Side-chain changes in a minibinder against a stress-response A/B barrel protein

The target is a stress-response A/B barrel domain-containing protein from Rhodococcus, and the sequence used may be one domain of it. The site is a largely helical surface where hydrophobic side chains lie beside acidic ones.

Target sequence: MLIHVVTFTFKPSISTSEIDEFQEDFKFFVDQIPYARNVRHGIDLGTRPNNASYALLAHFQDEADFQQYLDHPLHKELIQSTIVPKCESWLGTQFLTAE

Starting binder, 65 residues: SREEAIRAAREMMEAVVEVRRARGDEFREFGPIINIYLSISQNIENLTLEQIEALYEELAEIARQ

Predicted structure:
Amino acid sequence: MLIHVVTFTFKPSISTSEIDEFQEDFKFFVDQIPYARNVRHGIDLGTRPNNASYALLAHFQDEADFQQYLDHPLHKELIQSTIVPKCESWLGTQFLTAE
Amino acid sequence: SREEAIRAAREMMEAVVEVRRARGDEFREFGPIINIYLSISQNIENLTLEQIEALYEELAEIARQ
């Protein structure tokens, strides 16, 4: 199994309505990707210094499914329409694990 | 050919999405456009030529909007 973790840091100027739109866009996007399994995403609790603003965690059966996710046209559009306008940075990690 | 149909559908889908993004359409509006393309590209071996043409016409109709 492949585990994909990504964290996002919002731009300092982001509004609460923009954060709501960000969450709605991610919810919509995830619903379109059935081979992304056990997906969780949400806003940081805000209780620790130096945390990112938002996180997504997803499971893929293998690297081929993860590559299909990376190349998905809706993923490319999510980056351009949602992530780039609202985030100053993001950081991802993928690792393999036993089922 | 089926390969030409996938290429044509991808090119049309990409052009439509680019124009609509530039005009400020919301992200959720792009899902249906992309899903028509995926219906062609991911199911190409199982679709009849008539079905492929119908899906391509759906993209073309959206492009005219």
């Amino acid at each position: 199994m492949l585990i994909h973790v990504v964290t996002f840091t919002f731009k300092p100027s982001i509004s609460t309505s923009e954060i709501d739109e960000f969450q709605e866009d991610f919810k919509f996007f995830v619903d379109q990707i059935p081979y992304a399994r056990n997906v969780r995403h949400g806003i940081d609790l805000g209780t620790r210094p130096n945390n990112a603003s938002y996180a997504l965690l997803a499971h893929f059966q293998d690297e081929a499914d993860f590559q299909q996710y990376l190349d998905h046209p809706l993923h490319k559009e999510l980056i351009q329409s949602t992530i780039v306008p609202k985030c100053e940075s993001w950081l991802g990690t993928q690792f393999l694990t036993a089922e | 050919s089926r390969e030409e149909a996938i290429r044509a559908a991808r090119e049309m889908m990409e052009a439509v999405v680019e124009v609509r993004r530039a005009r400020g359409d919301e992200f959720r509006e792009f899902g249906p456009i992309i899903n028509i393309y995926l219906s062609i590209s991911q199911n190409i071996e199982n679709l009849t030529l008539e079905q492929i043409e119908a899906l391509y016409e759906e993209l073309a109709e959206i492009a005219r909007q």

In the starting design, the binder's second helix lays Phe27 against a patch that includes target Phe28, Phe29, Leu74 and Leu78, while its Ile34, Tyr37 and Leu38 gather around target Pro73. Binder Arg28 forms salt bridges with target Glu24 and Asp25, and binder Arg21 reaches from the first helix to pair with target Glu77.

All structures and binding changes described here are computed predictions, not measurements. Each mutant is made from and compared with the parent, meaning the best design so far. Residues belong to the binder unless marked as the target's.

1. In your view, is Met13Tyr + Ile34Val a gain or a loss for binding? Result: A predicted loss. In the parent, Met13 on the first helix rests on target Pro73, and Ile34 on the second covers target Pro73 and Leu74. The mutant cannot be placed reliably, so its contacts are unknown. Valine may cover too little surface, or the rigid tyrosine may fit less well than methionine, but the two effects cannot be separated. The parent stays.

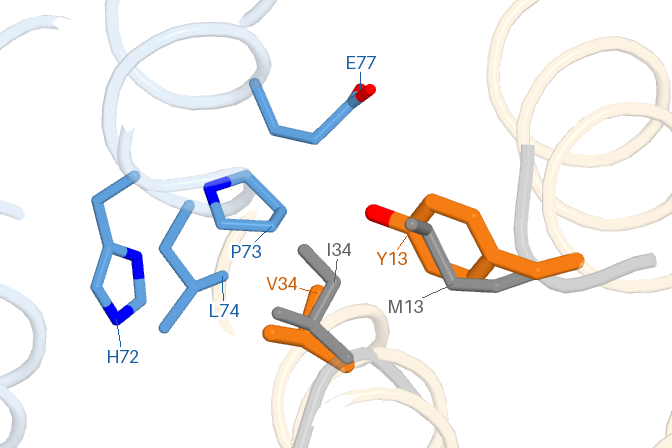
Met13Tyr + Ile34Val beside target His72, Pro73, Leu74 and Glu77, with old side chains in gray, new ones in orange and target residues in blue. Throughout, dashed lines are the polar contacts of just the one model drawn; some don't hold up in repeat predictions, and the text doesn't count them.

2. Would Phe30Trp be a gain or a loss for binding to the target? Result: A loss, as modelled. Phe30, on the second helix, lies against target Glu77. With tryptophan there, no dependable arrangement of the complex emerges. The larger double ring may need more room than this position offers, and the mutation is dropped.

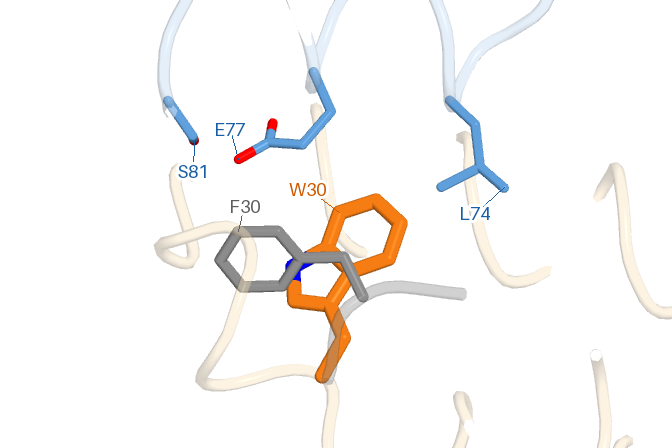
Phe30Trp with target Leu74, Glu77 and Ser81.

3. Does Leu38Asp represent an improvement in binding? Result: No, a predicted regression. Leu38, on the second helix, contacts target His72 and Pro73, whereas the aspartate mutant's placement is uncertain. A short, charged side chain prefers water and is probably a poor partner for the nonpolar proline ring. The parent is kept.

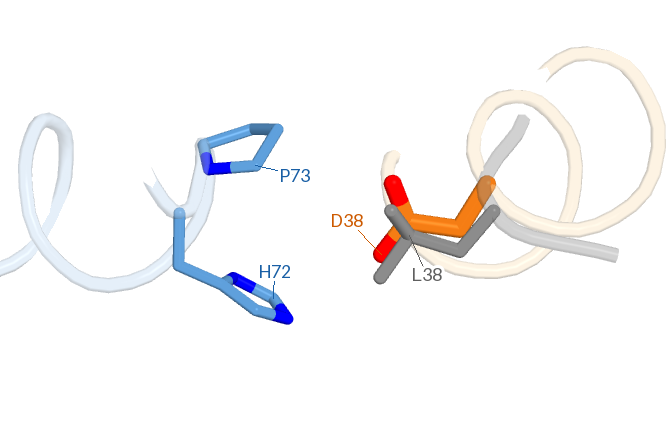
Leu38Asp next to target His72 and Pro73.

4. Would you call Phe27Gln + Ile34Arg a gain or a loss? Result: A large loss in predicted binding. Phe27 reaches target Asp25, Phe28, Phe29, Leu74, Glu77, Leu78 and Ser81, and Ile34 covers target Pro73 and Leu74. The mutant has no trustworthy bound position and is set aside. Putting polar side chains over this mostly hydrophobic surface is the likely cause, although neither mutation is tested alone.

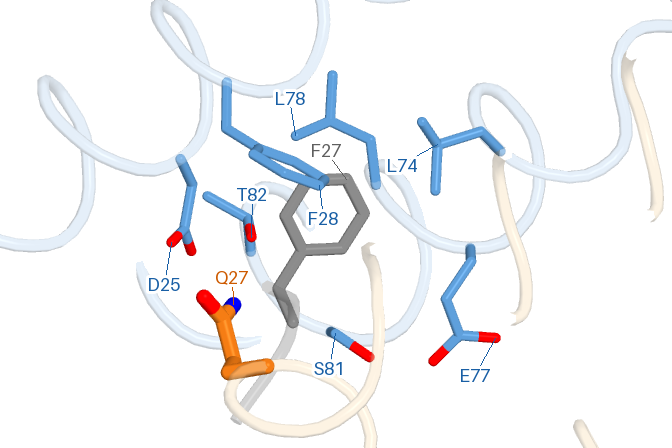
Phe27Gln, laid onto the parent's pose, among target Asp25, Phe28, Leu74, Glu77 and Leu78.

5. Would Asn35Ala help or hurt binding? Result: It is predicted to hurt. Asn35, on the second helix, only grazes target Gln32, and the alanine mutant gives no reliable picture of the interface. So faint a contact does not explain the result. Asn35 stays.

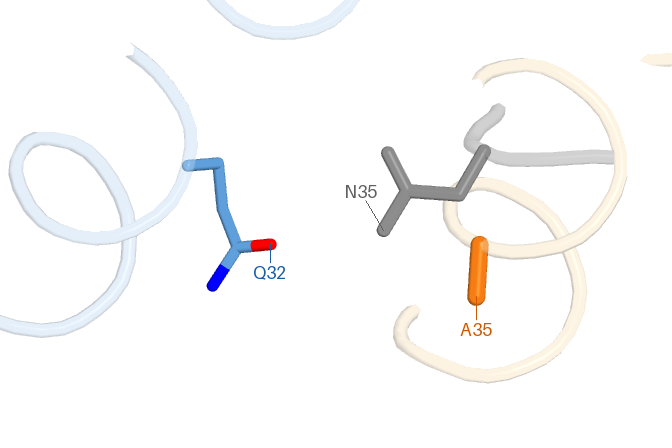
Asn35Ala near target Gln32.

6. Does Glu29Gln + Leu38Asp + Ser41Leu improve binding? Result: No, computed binding regresses. On the second helix, neither Glu29 nor Ser41 makes lasting contact with the target, while Leu38 meets target His72 and Pro73. How the mutant would sit is unclear. Leu38Asp is unfavorable by itself in mutant 3, and the added mutations evidently do not rescue it. None is kept.

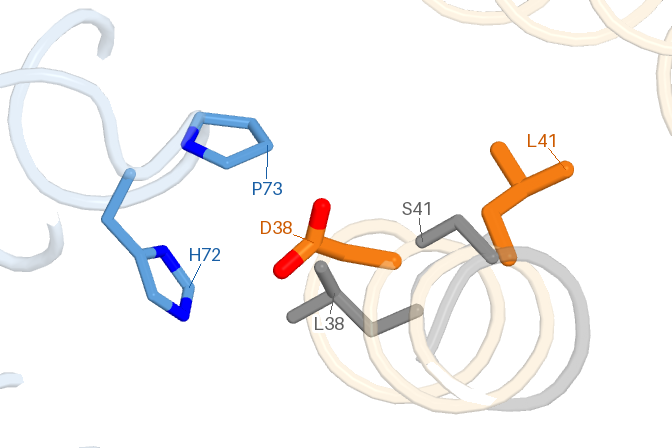
Leu38Asp + Ser41Leu with target His72 and Pro73.

7. Do you expect a gain or a loss from Arg21Tyr? Result: A large predicted loss. Arg21 forms a salt bridge with target Glu77 and leans on target Gln80. Tyrosine has neither the positive charge nor the flexible reach of arginine, and the mutant finds no convincing fit. This single mutation suggests that the charge pair helps hold the binder in place. The parent stands.

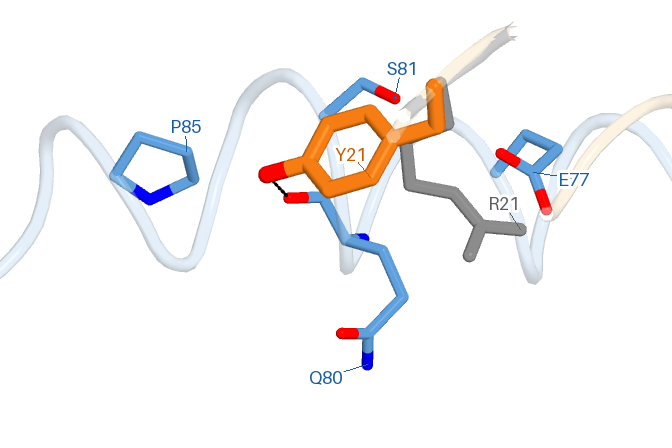
Arg21Tyr with target Glu77, Gln80, Ser81 and Pro85.

8. Would Phe30Tyr + Gly31Ala be a gain or a loss? Result: A predicted gain. Tyr30 still lies against target Glu77 and adds a hydrogen bond to it. Where Gly31 only brushes target Phe28 and Leu74, Ala31 sets a methyl group against that phenylalanine, and alanine also favors a helix more than glycine does. Either mutation could be responsible. Elsewhere, Arg28 settles against target Glu24 and Asp25, and Ile34 reaches target Glu77, while Met13 and Tyr37 leave target Pro73 and Phe27 leaves target Phe29. This mutant becomes the parent.

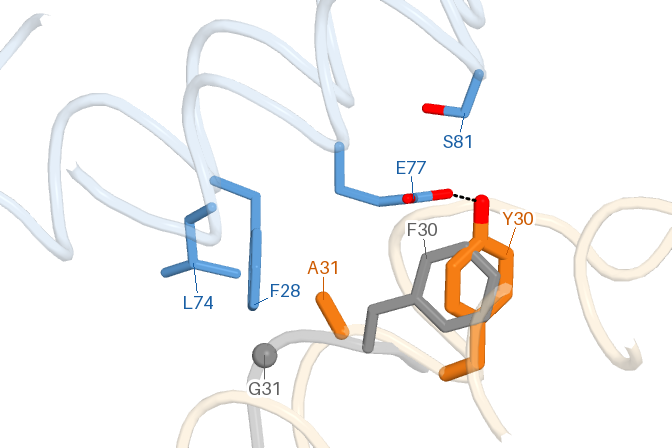
Phe30Tyr + Gly31Ala with target Phe28, Leu74, Glu77 and Ser81.

9. Is Arg21Ala + Ile34His an improvement? Result: No, a large regression in modelled binding. Alanine cannot reproduce the salt bridge from Arg21 to target Glu77, and histidine puts a polar ring where Ile34 covers target Pro73, Leu74 and Glu77. The new contacts cannot be established. Losing the arginine plausibly matters, as in mutant 7, but the histidine may contribute too. Both mutations are discarded.

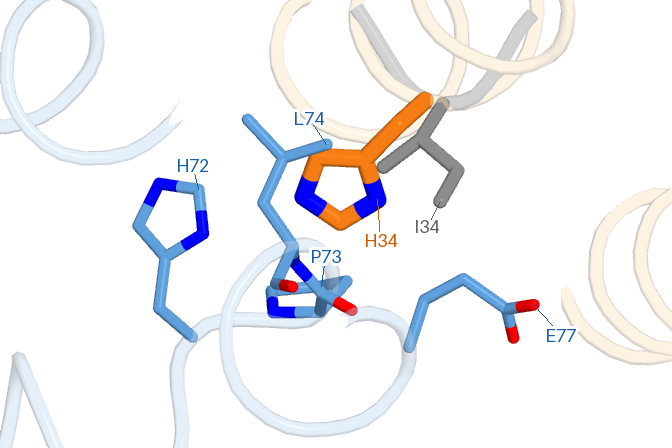
Ile34His, laid onto the parent's pose, with target His72, Pro73, Leu74 and Glu77.

10. In your view, is Glu26Ser a gain or a loss? Result: A computed gain. Glu26 sits in a binder loop close to target Glu21, bringing two negative charges together. Ser26 is small and neutral and hardly meets that residue. The benefit probably comes from relieving repulsion, since no substantial new contact appears. Ser26 is carried forward.

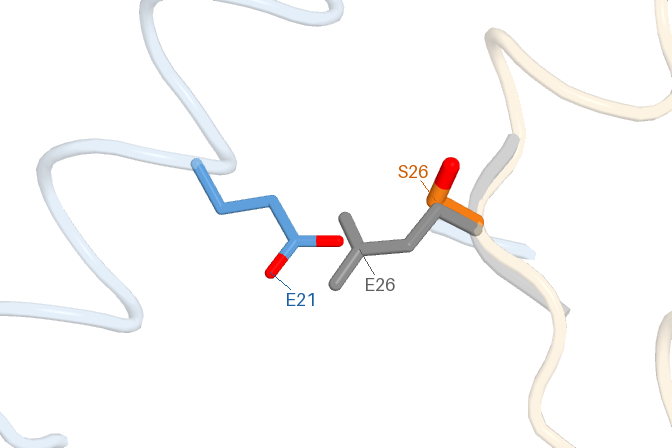
Glu26Ser near target Glu21.

11. Would Arg28Gln + Ile34Leu + Leu38Ala be a gain or a loss? Result: A gain in predicted binding. Gln28 replaces the salt bridge to target Asp25 with a hydrogen bond and stays against target Phe28. Leu34 covers target Pro73, Leu74 and Glu77 as isoleucine does, and Ala38 still reaches target Pro73. Tyr37 returns to that proline, and Gln42 now rests on target Gln68 and hydrogen-bonds to its backbone. Meanwhile Val17, Arg21 and Phe27 lose touch with target Glu77, Gln80 and Ser81, respectively. The smaller residue at position 38 may let this end of the second helix approach more closely, though no mutation can be credited alone. All three enter the parent.

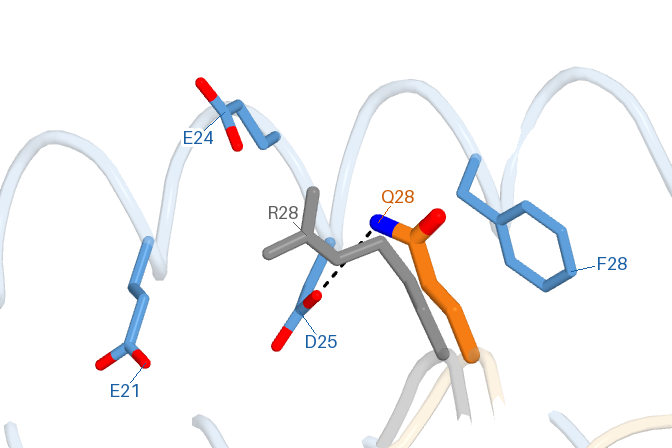
Arg28Gln with target Glu21, Glu24, Asp25 and Phe28.

12. Does Leu34Tyr represent an improvement? Result: No, a large predicted regression. Leu34 fits against target Pro73, Leu74 and Glu77 in the middle of the interface. With tyrosine, the complex has no well-defined arrangement. A long, rigid ring with a polar tip is probably too much for this space, and leucine stays.

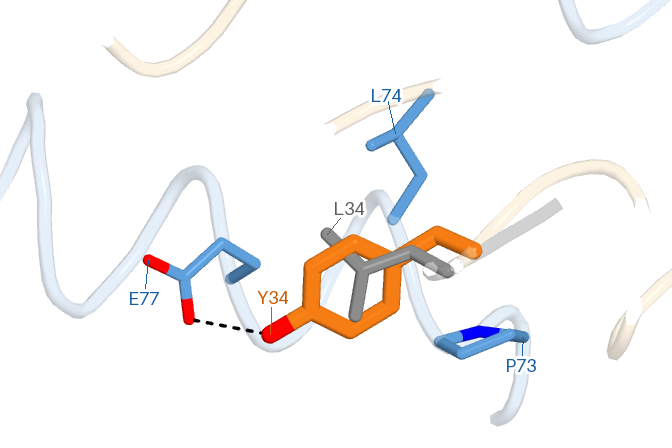
Leu34Tyr with target Pro73, Leu74 and Glu77.

13. Would you judge Tyr30Leu a gain or a loss? Result: A gain, by prediction. Leu30 gives up the hydrogen bond to target Glu77 but remains against its side chain. Arg21 regains target Gln80, and Gln42 adds a backbone hydrogen bond with target Gln68. The tyrosine's hydrogen bond thus appears dispensable. Taken with the tryptophan in mutant 2, this suggests that a compact hydrophobic side chain suits position 30. The new parent carries Leu30.

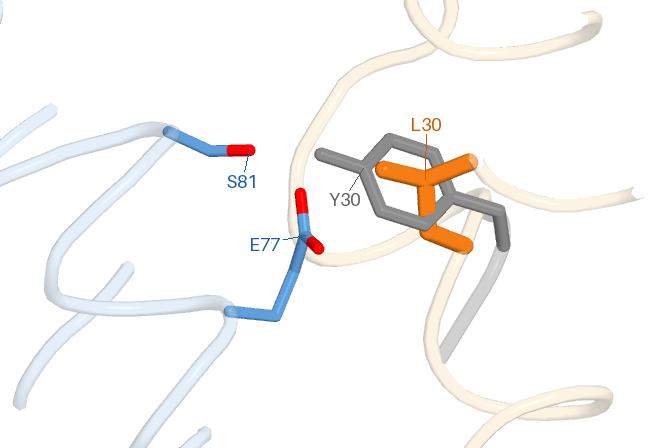
Tyr30Leu beside target Glu77 and Ser81.

14. Would Ser41Ile be a gain or a loss for binding? Result: A modelled loss. Ser41 only skims target Pro73, whereas Ile41 makes firm contact with it, so the contacts do not explain the decline. An added hydrophobic contact is no guarantee of a better design. The parent keeps serine.

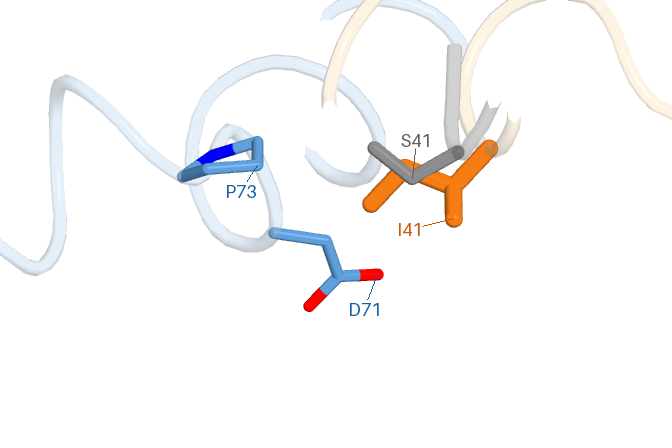
Ser41Ile with target Asp71 and Pro73.

15. Does Asn35Met + Gln42Thr improve binding? Result: No, predicted binding falls sharply. Met35 turns a glancing approach to target Leu74 into a real contact. In the parent, however, Gln42 hydrogen-bonds to target Tyr35 and Gln68, including the latter's backbone, and lies against target Gln68 and His72. Thr42 scarcely reaches those last two residues and makes none of the bonds. The lost network is the likelier cause, although the methionine cannot be cleared. Neither mutation is retained.

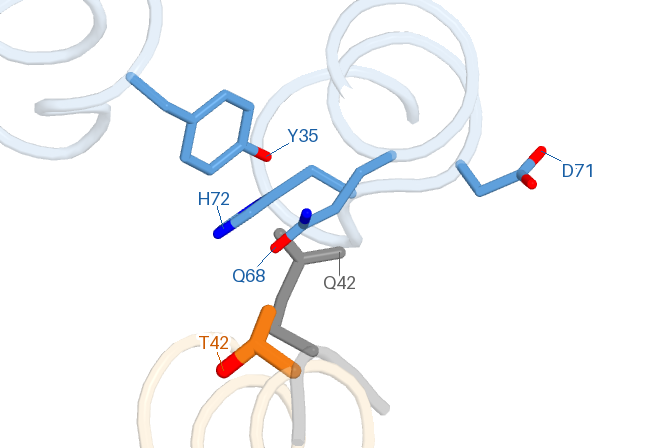
Gln42Thr with target Tyr35, Gln68, Asp71 and His72.

16. Do you see Ala38Arg as a gain or a loss? Result: A large computed loss. Arg38 keeps the contact with target Pro73 and both touches and hydrogen-bonds to target His72, while Arg21 gains a hydrogen bond to target Gln80. Yet Gln42, one helical turn from the mutation, loses its bond to target Tyr35 and its backbone bonds with target Gln68. The long arginine seems to make its own contacts at its neighbor's expense. Ala38 stays.

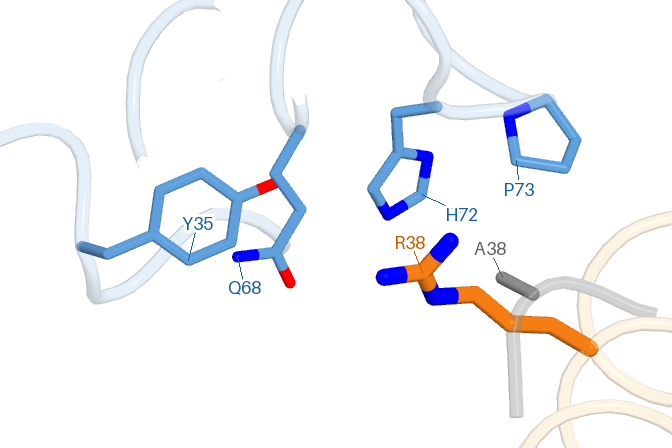
Ala38Arg with target Tyr35, Gln68, His72 and Pro73.

17. Would Arg21Met + Asn35Tyr help or hurt binding? Result: It is predicted to hurt greatly. Methionine keeps much of the length of Arg21 but cannot form its salt bridge to target Glu77. Tyrosine adds bulk where Asn35 lightly meets target Gln32, His72 and Leu74. The mutant's position on the target is unresolved. The missing charge fits the other results at position 21, though the tyrosine may share the blame. The parent is unchanged.

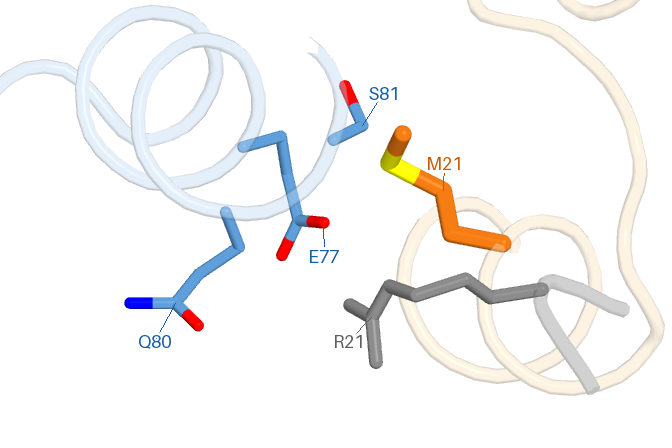
Arg21Met with target Glu77, Gln80 and Ser81.

18. Is Leu34Trp + Ala38Leu an improvement? Result: No, a large regression is predicted. Trp34 still covers target Pro73, Leu74 and Glu77 and adds a hydrogen bond to the glutamate. Leu38 stays on target Pro73, and Arg21 gains a hydrogen bond to target Gln80. However, Tyr37 leaves target Pro73, and Gln42 loses its bond to target Tyr35 and a backbone bond with target Gln68. Together, the larger side chains may prop the helix away from the surface. Both are dropped.

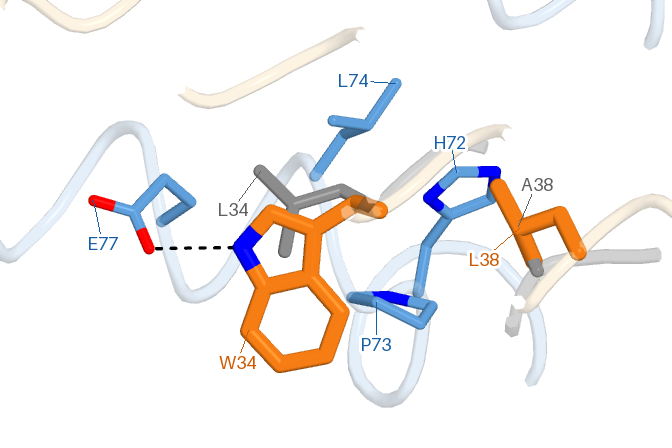
Leu34Trp + Ala38Leu with target His72, Pro73, Leu74 and Glu77.

19. In your view, is Gln28Lys + Gln42Trp a gain or a loss? Result: A large loss in expected binding. Lys28 rests on target Phe28 just as glutamine does. Trp42 still touches target Gln68 but gives up the contact with target His72 and all hydrogen bonds to target Tyr35 and Gln68. Arg21 also slips off target Gln80. The contacts point to position 42, as in mutant 15, without isolating it. The parent remains.

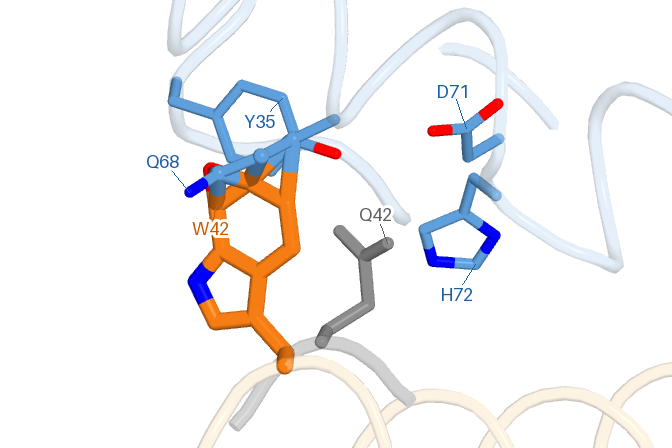
Gln42Trp with target Tyr35, Gln68, Asp71 and His72.

The best design overall is mutant 13, which differs from the start by Glu26Ser + Arg28Gln + Phe30Leu + Gly31Ala + Ile34Leu + Leu38Ala. It is predicted to bind far better than the starting design, and its interface is modelled with confidence.

Final sequence: SREEAIRAAREMMEAVVEVRRARGDSFQELAPILNIYASISQNIENLTLEQIEALYEELAEIARQ

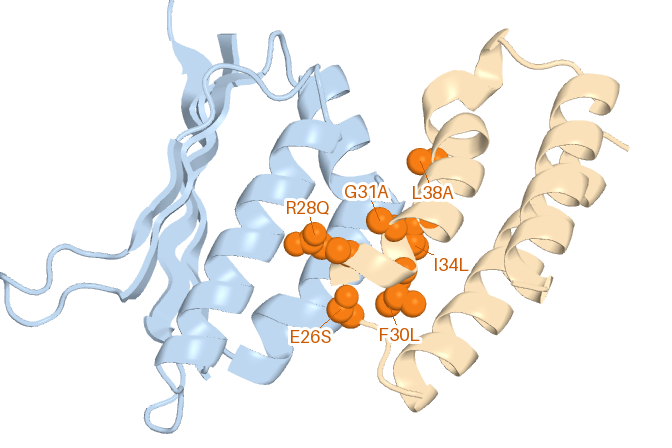
The whole final complex, with the target in pale blue, the binder in pale orange and the side chains that differ from the start as orange spheres.

The predictions favor a binder with a close-fitting hydrophobic helix face supported by polar anchors. At its core, aromatic Phe27 covers target Phe28, Phe29, Leu74 and Leu78. Medium-sized aliphatic side chains suit position 30, against target Glu77, and position 34, over target Pro73 and Leu74. Alanine serves at positions 31 and 38, against target Phe28 and Pro73 respectively, with Tyr37 also on the proline. The apparent anchors are a long, positive Arg21 for target Glu77 and a Gln42 whose amide can donate and accept hydrogen bonds near target Tyr35 and Gln68. Neutral Ser26 is preferred to glutamate near target Glu21, and the best design does without a charge at position 28.

The predictions disfavor replacing Arg21, placing tryptophan at position 30 or tyrosine at 34, and putting aspartate or arginine at 38. Combinations that remove Phe27 or Gln42 also fare much worse, and Asn35 and Ser41 are best left alone on this evidence, although their contacts do not show why. Above all, the predictions argue against bulk that adds a local contact while disturbing the hydrogen bonds of Gln42.